Q: The target is a DUF2493 domain-containing protein from a marine sediment metagenome: MKVIVCGDRHWIGWAAIKRELERLPSDTVIIHGAAKGADTIAGVLGVRMGLEVRVYPAEWEQFGRAAGAIRNKWMLDARPNLVLAFHNDIRRSRGTANMIGIARKKGVEVKLFED

The starting binder is a nanobody, numbered sequentially along its chain: QVQLQESGGGLVQAGGSLRLSCKASGILVSEYVMTWYRQAPGKERELVALILSKGIIKTVDSVKGRFTISRDNVQNTVYLEMNNLKPEDTAVYYCNAWNIESEDDYWGQGTQVTVSS

Predicted complex (target, then binder):
Amino acid sequence: MKVIVCGDRHWIGWAAIKRELERLPSDTVIIHGAAKGADTIAGVLGVRMGLEVRVYPAEWEQFGRAAGAIRNKWMLDARPNLVLAFHNDIRRSRGTANMIGIARKKGVEVKLFED
Amino acid sequence: QVQLQESGGGLVQAGGSLRLSCKASGILVSEYVMTWYRQAPGKERELVALILSKGIIKTVDSVKGRFTISRDNVQNTVYLEMNNLKPEDTAVYYCNAWNIESEDDYWGQGTQVTVSS
Repeated sequence: MKVIVCGDRHWIGWAAIKRELERLPSDTVIIHGAAKGADTIAGVLGVRMGLEVRVYPAEWEQFGRAAGAIRNKWMLDARPNLVLAFHNDIRRSRGTANMIGIARKKGVEVKLFED
Repeated sequence: QVQLQESGGGLVQAGGSLRLSCKASGILVSEYVMTWYRQAPGKERELVALILSKGIIKTVDSVKGRFTISRDNVQNTVYLEMNNLKPEDTAVYYCNAWNIESEDDYWGQGTQVTVSS
């Protein structure tokens, strides 16, 4: 099972992310975009839980403002089964809103979590 | 009706060359992020090269110096020139057209490249 984790760059709610990751199958692959906050927390927790973690950093120097959207498209092209998004107001985050939007267009299940 | 048609695949000996084509209809390749992906049997689909609408190019390190992406806006076609081919380049190669703003996402059906040792 391949799971994208995205969300608020300022997310500090480790317990919320841990709770959701613990509900996943033991062979789950965690995918994240190397952002601060939710992405980084999911990566650390995934490693601690013995899960494979795949990281897709945005290439800001090469792609400028488009780097985040391009990176999100690359994560989606890995054919994830689920997106977990941790954010209180996705309208204030283009990256999280974009990830949710393109995942939903492809019929990928999205679960949004607020604190 | 948007269609992407890949062509130019085939069987080639190691060290050989191929040129793949992705001809588009229903869109302009100049307005899309045009990407070549590949997928070998039993492996996950991987990025090979892309060209942005503004002409910025990325090629992955494993094929850098051997593969070149280019675009012909008159023919509405994107190419992948593949030189010094290796058996590990064996895969189905897919063309993708993606618009960042509209989020339109189109895929071709793929063309097989087989590199014998």

A: Every structure and outcome here is a computational prediction, with no experiment to confirm it.

Q: What does W98D, in the binder's CDR3 loop, do?

A: Computed binding goes down sharply. The tryptophan rests against the target's A69, I70 and K73, and with aspartate the binder can no longer be placed with confidence. A short, charged side chain is probably a poor cover for this largely nonpolar stretch of helix.

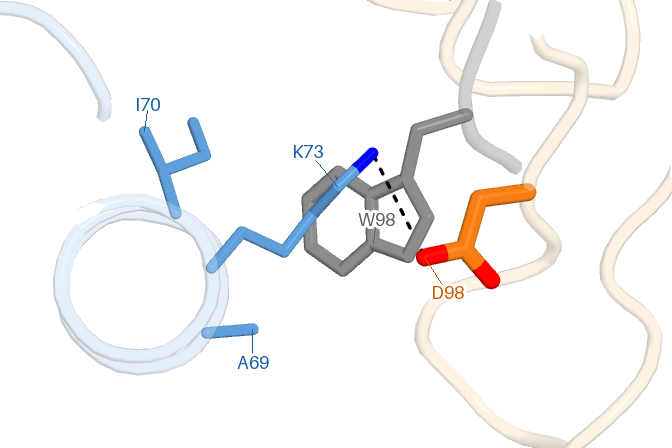
W98D is shown with the old side chain in gray, the new one in orange, and target residues A69, I70 and K73 in blue. In every panel, a dashed line is a polar contact in that particular model; the text counts only contacts that most of the models share.

Q: What about I100F, in the same loop?

A: It also brings a large drop in computed binding. The isoleucine only grazes the target's A66, A69 and I70. A rigid ring may be hard to fit there, but this candidate has no reliable modelled arrangement to show it.

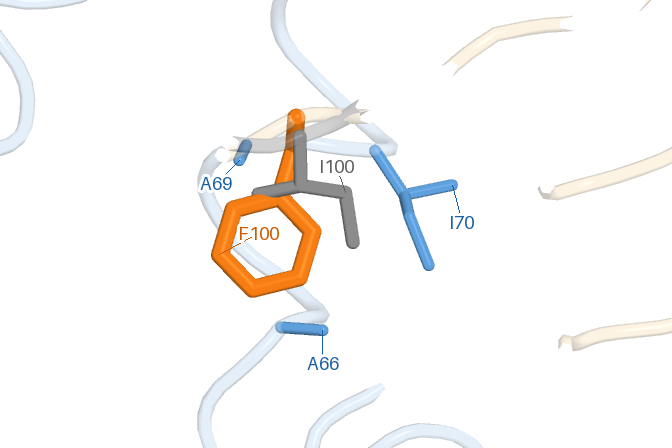
I100F appears beside target residues A66, A69 and I70.

Q: How does K58Y, in CDR2, fare?

A: Computed binding falls steeply. The lysine does two jobs, forming a salt bridge with the target's E59 while lying against its F63 and W74. With tyrosine, the binder's placement becomes uncertain. Losing the positive charge that pairs with E59 is a plausible cause.

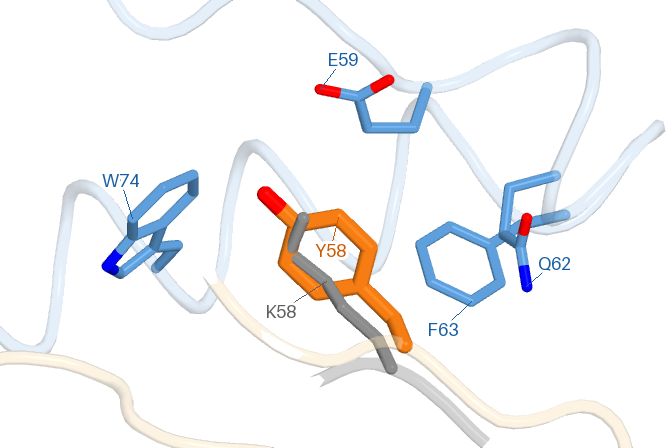
K58Y is drawn with target residues E59, Q62, F63 and W74.

Q: And L52F, also in CDR2?

A: Computed binding is essentially unchanged, so the edit is not kept. Leucine touches the target's F63 and I70, whereas phenylalanine touches A66 and I70. The binder's I56 and I100 also gain contact with the target's Q62 and I70, respectively, without any net benefit.

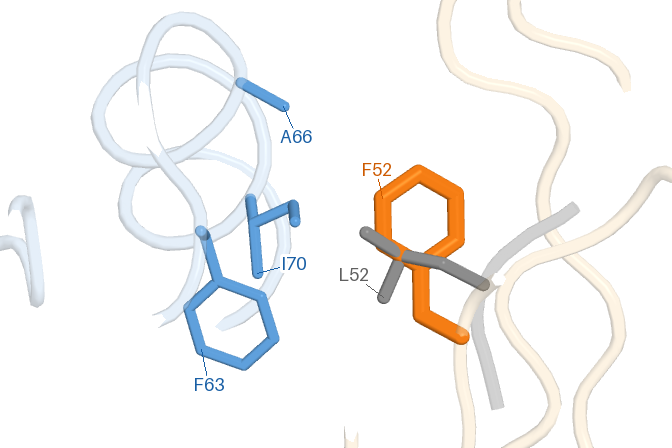
L52F is shown near target residues F63, A66 and I70.

Q: What happens with I56S/S102R, which edits both CDR2 and CDR3?

A: The pair lowers computed binding. Serine at 56 still meets the target's F63, as isoleucine does. The binder's S102 has a backbone hydrogen bond with the target's K105, while the arginine only brushes that residue. Either edit could be responsible.

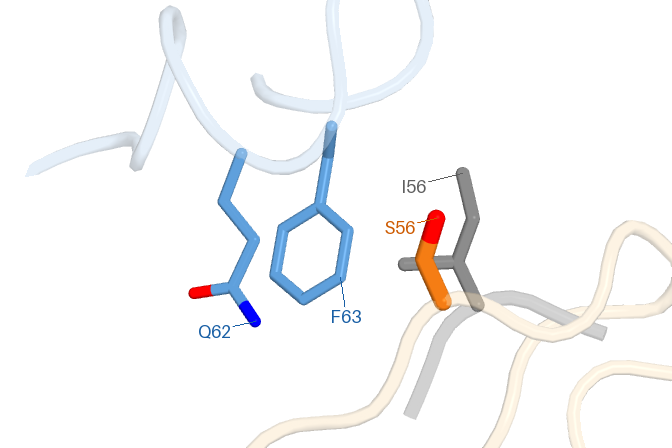
I56S appears with target residues Q62 and F63.

Q: And I56H/E103D, across the same two loops?

A: Computed binding goes down here too. Histidine only skims the target's Q62 and F63. The binder's E103 hydrogen-bonds to the target's N98, lies against I102 and K105, and forms a salt bridge with K105. The shorter aspartate loses the N98 bond, keeps the rest and adds a backbone hydrogen bond to K105. The effects of the two edits cannot be separated.

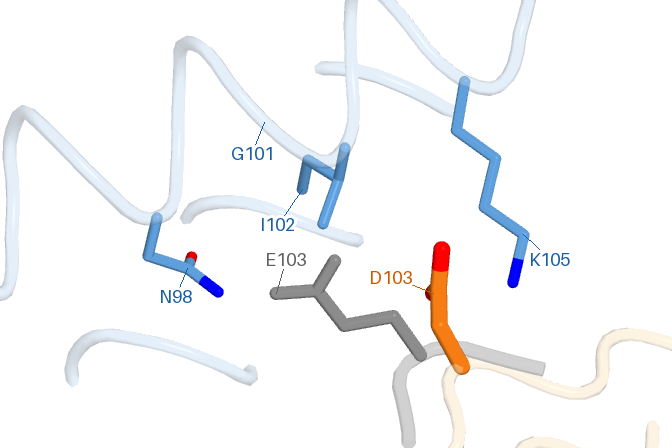
E103D is drawn among target residues N98, G101, I102 and K105.

Q: What does I100R do in CDR3?

A: It reduces computed binding. Arginine settles against the target's A66 and A69, where isoleucine makes only glancing contact, so the contacts alone do not explain the drop. Holding a charge beside nonpolar alanines may carry a cost.

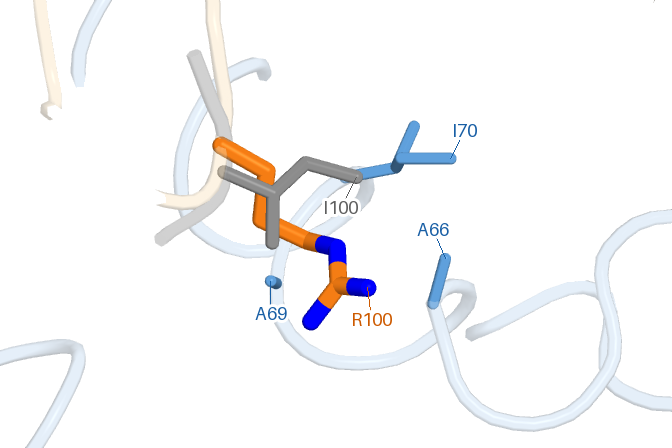
I100R is shown with target residues A66, A69 and I70.

Q: How about N96H, near the start of CDR3?

A: Computed binding goes down a long way, leaving the starting design as the running best. The asparagine hydrogen-bonds to the target's K73, and histidine yields no dependable picture of the complex. Its bulkier ring may be unable to reproduce that bond's geometry.

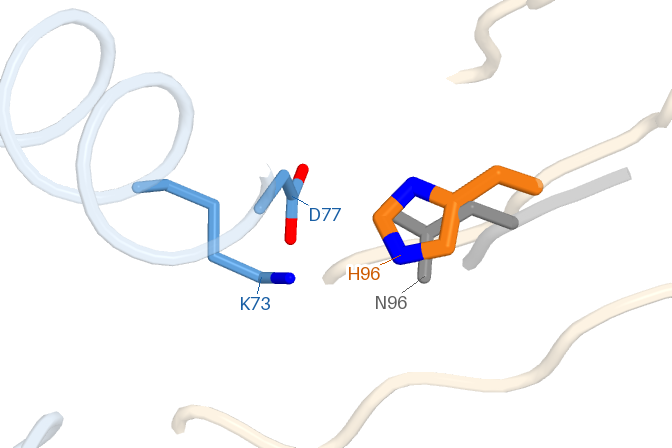
N96H appears next to target residues K73 and D77.

Q: What comes of W98F?

A: Computed binding goes up, and this candidate becomes the running best. Tryptophan contacts the target's A69, I70 and K73, while phenylalanine keeps only K73, so the gain is not evident from the contacts. Taken with W98D, it suggests that the site suits an aromatic ring and accommodates the smaller one more easily.

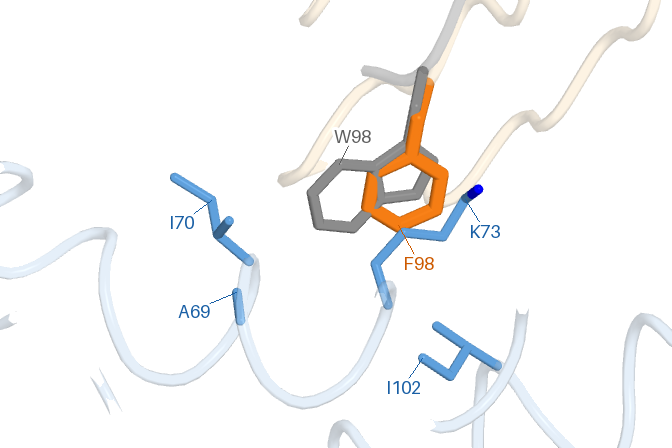
W98F is drawn with target residues A69, I70, K73 and I102.

Q: With F98 in place, what does I56L/D104S do?

A: Computed binding declines. Leucine gives up the isoleucine's contact with the target's F63 and only just reaches Q62. At binder position 104, in CDR3, neither aspartate nor serine has a lasting target contact. That hints at position 56 as the cause, though the pair does not isolate it.

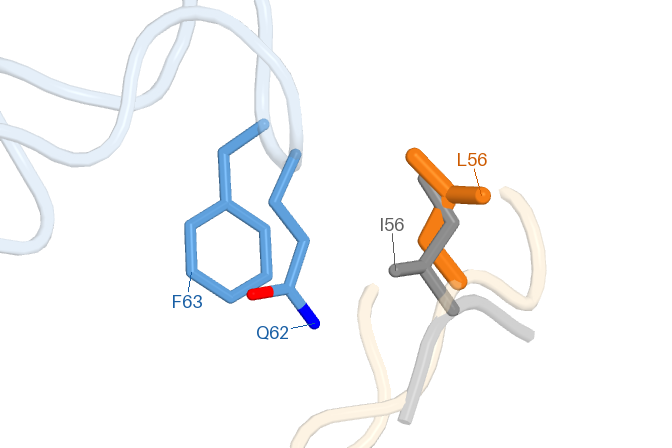
I56L is shown beside target residues Q62 and F63.

Q: And E103F, in CDR3?

A: This edit sends computed binding down. The glutamate touches the target's I102 and forms a salt bridge with K105, while the ring lies over N98, G101 and I102. Elsewhere, the binder's V33 and I100 pick up the target's I70 and A66, respectively, and the binder's D104 pairs with K105. These additions apparently do not make up for the glutamate.

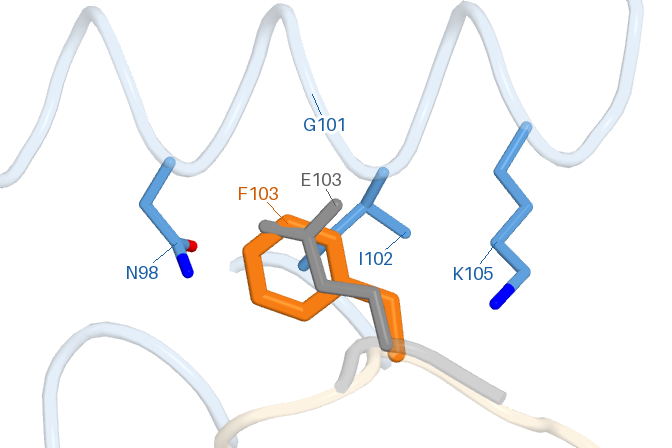
E103F appears among target residues N98, G101, I102 and K105.

Q: What about L52M, in CDR2?

A: Computed binding rises, so L52M joins W98F in the running best. Methionine meets the same target residues as leucine, F63 and I70, and the binder's E103 loses its salt bridge to the target's K105. The contacts offer no clear reason for the gain, though a flexible, unbranched chain may fit more comfortably.

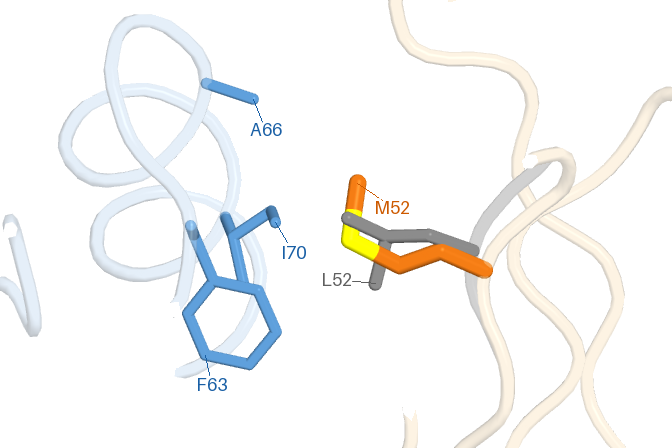
L52M is drawn near target residues F63, A66 and I70.

Q: How does E103F behave now that M52 is present?

A: Computed binding drops heavily. The ring again covers the target's N98, G101 and I102, in place of glutamate's contacts with I102 and K105. The binder's I100 gains the target's A66 and A69, but framework residues Y37 and R45 lose their packing against the target's D77 and R79, respectively. E103 has no salt bridge to lose this time, so the ring may be shifting how the whole binder sits.

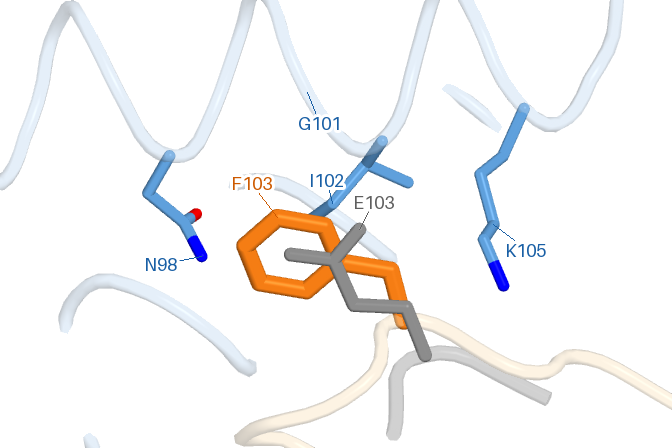
E103F is shown with target residues N98, G101, I102 and K105.

Q: And E103Y?

A: Computed binding is lower than for the running best. Tyrosine retains the target's I102 and K105 and adds N98 and G101. The binder's I100 gains the target's A66, while its R45 loses packing with the target's R79. Covering more of this helix with a ring seems no substitute for glutamate.

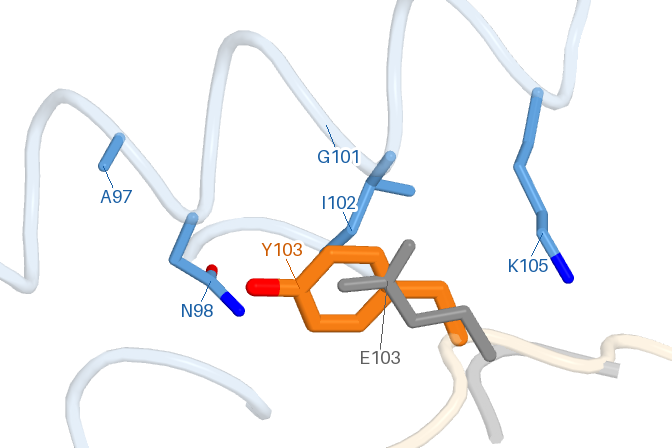
E103Y appears with target residues A97, N98, G101, I102 and K105.

Q: What does I57Y do in CDR2?

A: Computed binding holds about level, and I57 stays. Both residues hydrogen-bond to the target's Q62 through their backbone, which probably explains why the side chain matters little.

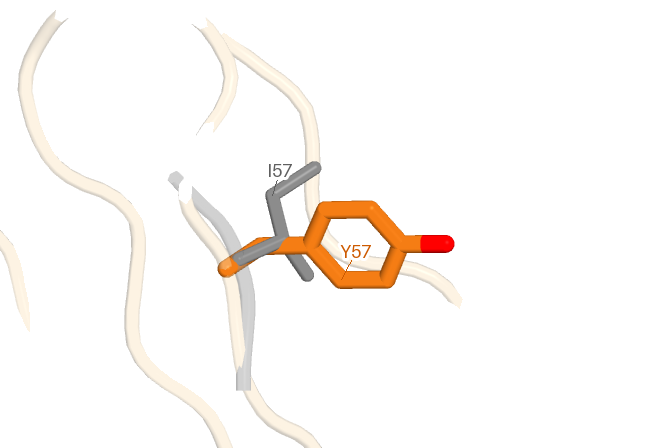
I57Y is shown with no target residue near enough to draw.

Q: What about D104R, in CDR3?

A: There is a large fall in computed binding. In the running best, D104 now forms a salt bridge with the target's K105, which arginine hardly reaches. The binder's E103 regains its bonds to the target's N98 and K105, and its D105 gains contact with K73, while its R45 loses packing with R79. Swapping a negative charge for a positive one near a lysine is the likely cost.

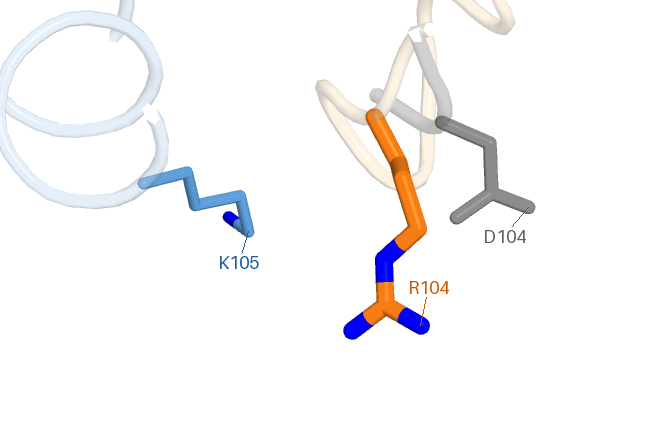
D104R is drawn beside target residue K105.

Q: How does S102N, in the same loop, compare?

A: It leaves computed binding much as it is and is not carried forward. Asparagine keeps the serine's backbone hydrogen bond to the target's K105, so either small polar residue seems to serve.

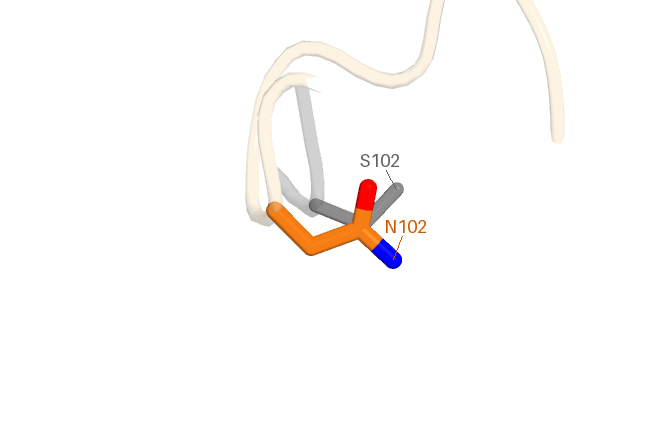
S102N appears without target residues, as none lies close enough.

Q: What happens with M52S/I56P, both in CDR2?

A: Computed binding goes up, making this candidate the running best. Serine keeps the methionine's contact with the target's F63 but lets go of I70. Proline holds F63, as isoleucine does, and adds Q62. The binder's I100 gains the target's A66 and A69, its D105 gains K73, and its L50 loses W74. Proline may steady the loop while serine makes room, but neither edit can be credited alone.

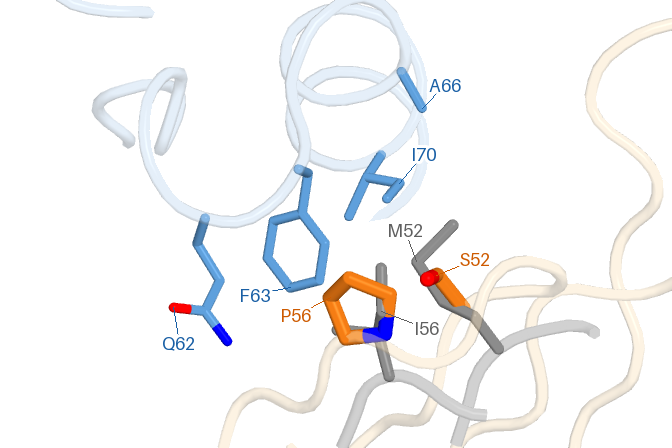
M52S/I56P is shown with target residues Q62, F63, A66 and I70.

Q: Which design is best overall?

A: It carries L52S/I56P/W98F, and its computed binding is far above that of the starting design, with a confidently predicted interface. Its sequence is: QVQLQESGGGLVQAGGSLRLSCKASGILVSEYVMTWYRQAPGKERELVALISSKGPIKTVDSVKGRFTISRDNVQNTVYLEMNNLKPEDTAVYYCNAFNIESEDDYWGQGTQVTVSS

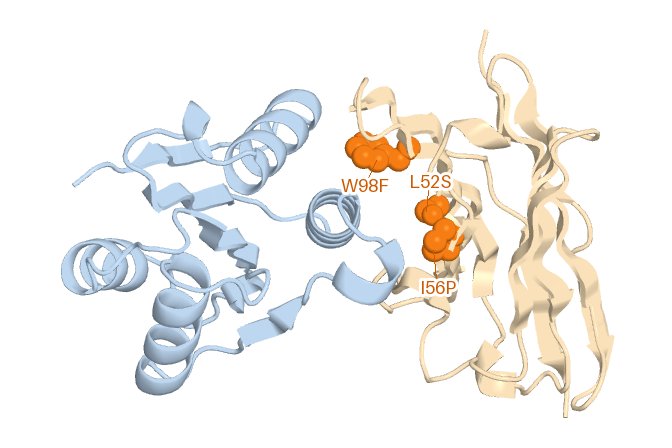
The whole final complex shows the target in pale blue and the binder in pale orange, with side chains that differ from the start as orange spheres.

Q: What does this target want from a binder?

A: The predictions favor a snug cover over the target's F63 and W74. The binder's L50, S52 and P56 gather around F63, with the latter two supported only as a pair, and its L47 meets W74. Lysine at 58 touches both rings and pairs with the target's E59. Facing the target's K73, the predictions favor asparagine at 96 and phenylalanine at 98, with isoleucine at 100 beside the nearby alanines.

They also favor an acidic stretch in CDR3, where the binder's E103, D104 and D105 face the target's K105, K106 and K73. The framework contributes too, although no edit probes it: Y37, R45 and W107 meet the target's D77, and E44 pairs with the target's K2 and R54. Binder positions 57 and 102 bond through the backbone and tolerate tyrosine and asparagine, respectively.

The predictions disfavor aspartate at 98, histidine at 96, tyrosine at 58, phenylalanine or arginine at 100, aromatic rings at 103 and a reversed charge at 104. Extra contacts alone are a poor guide, since several candidates gain them while computed binding goes down.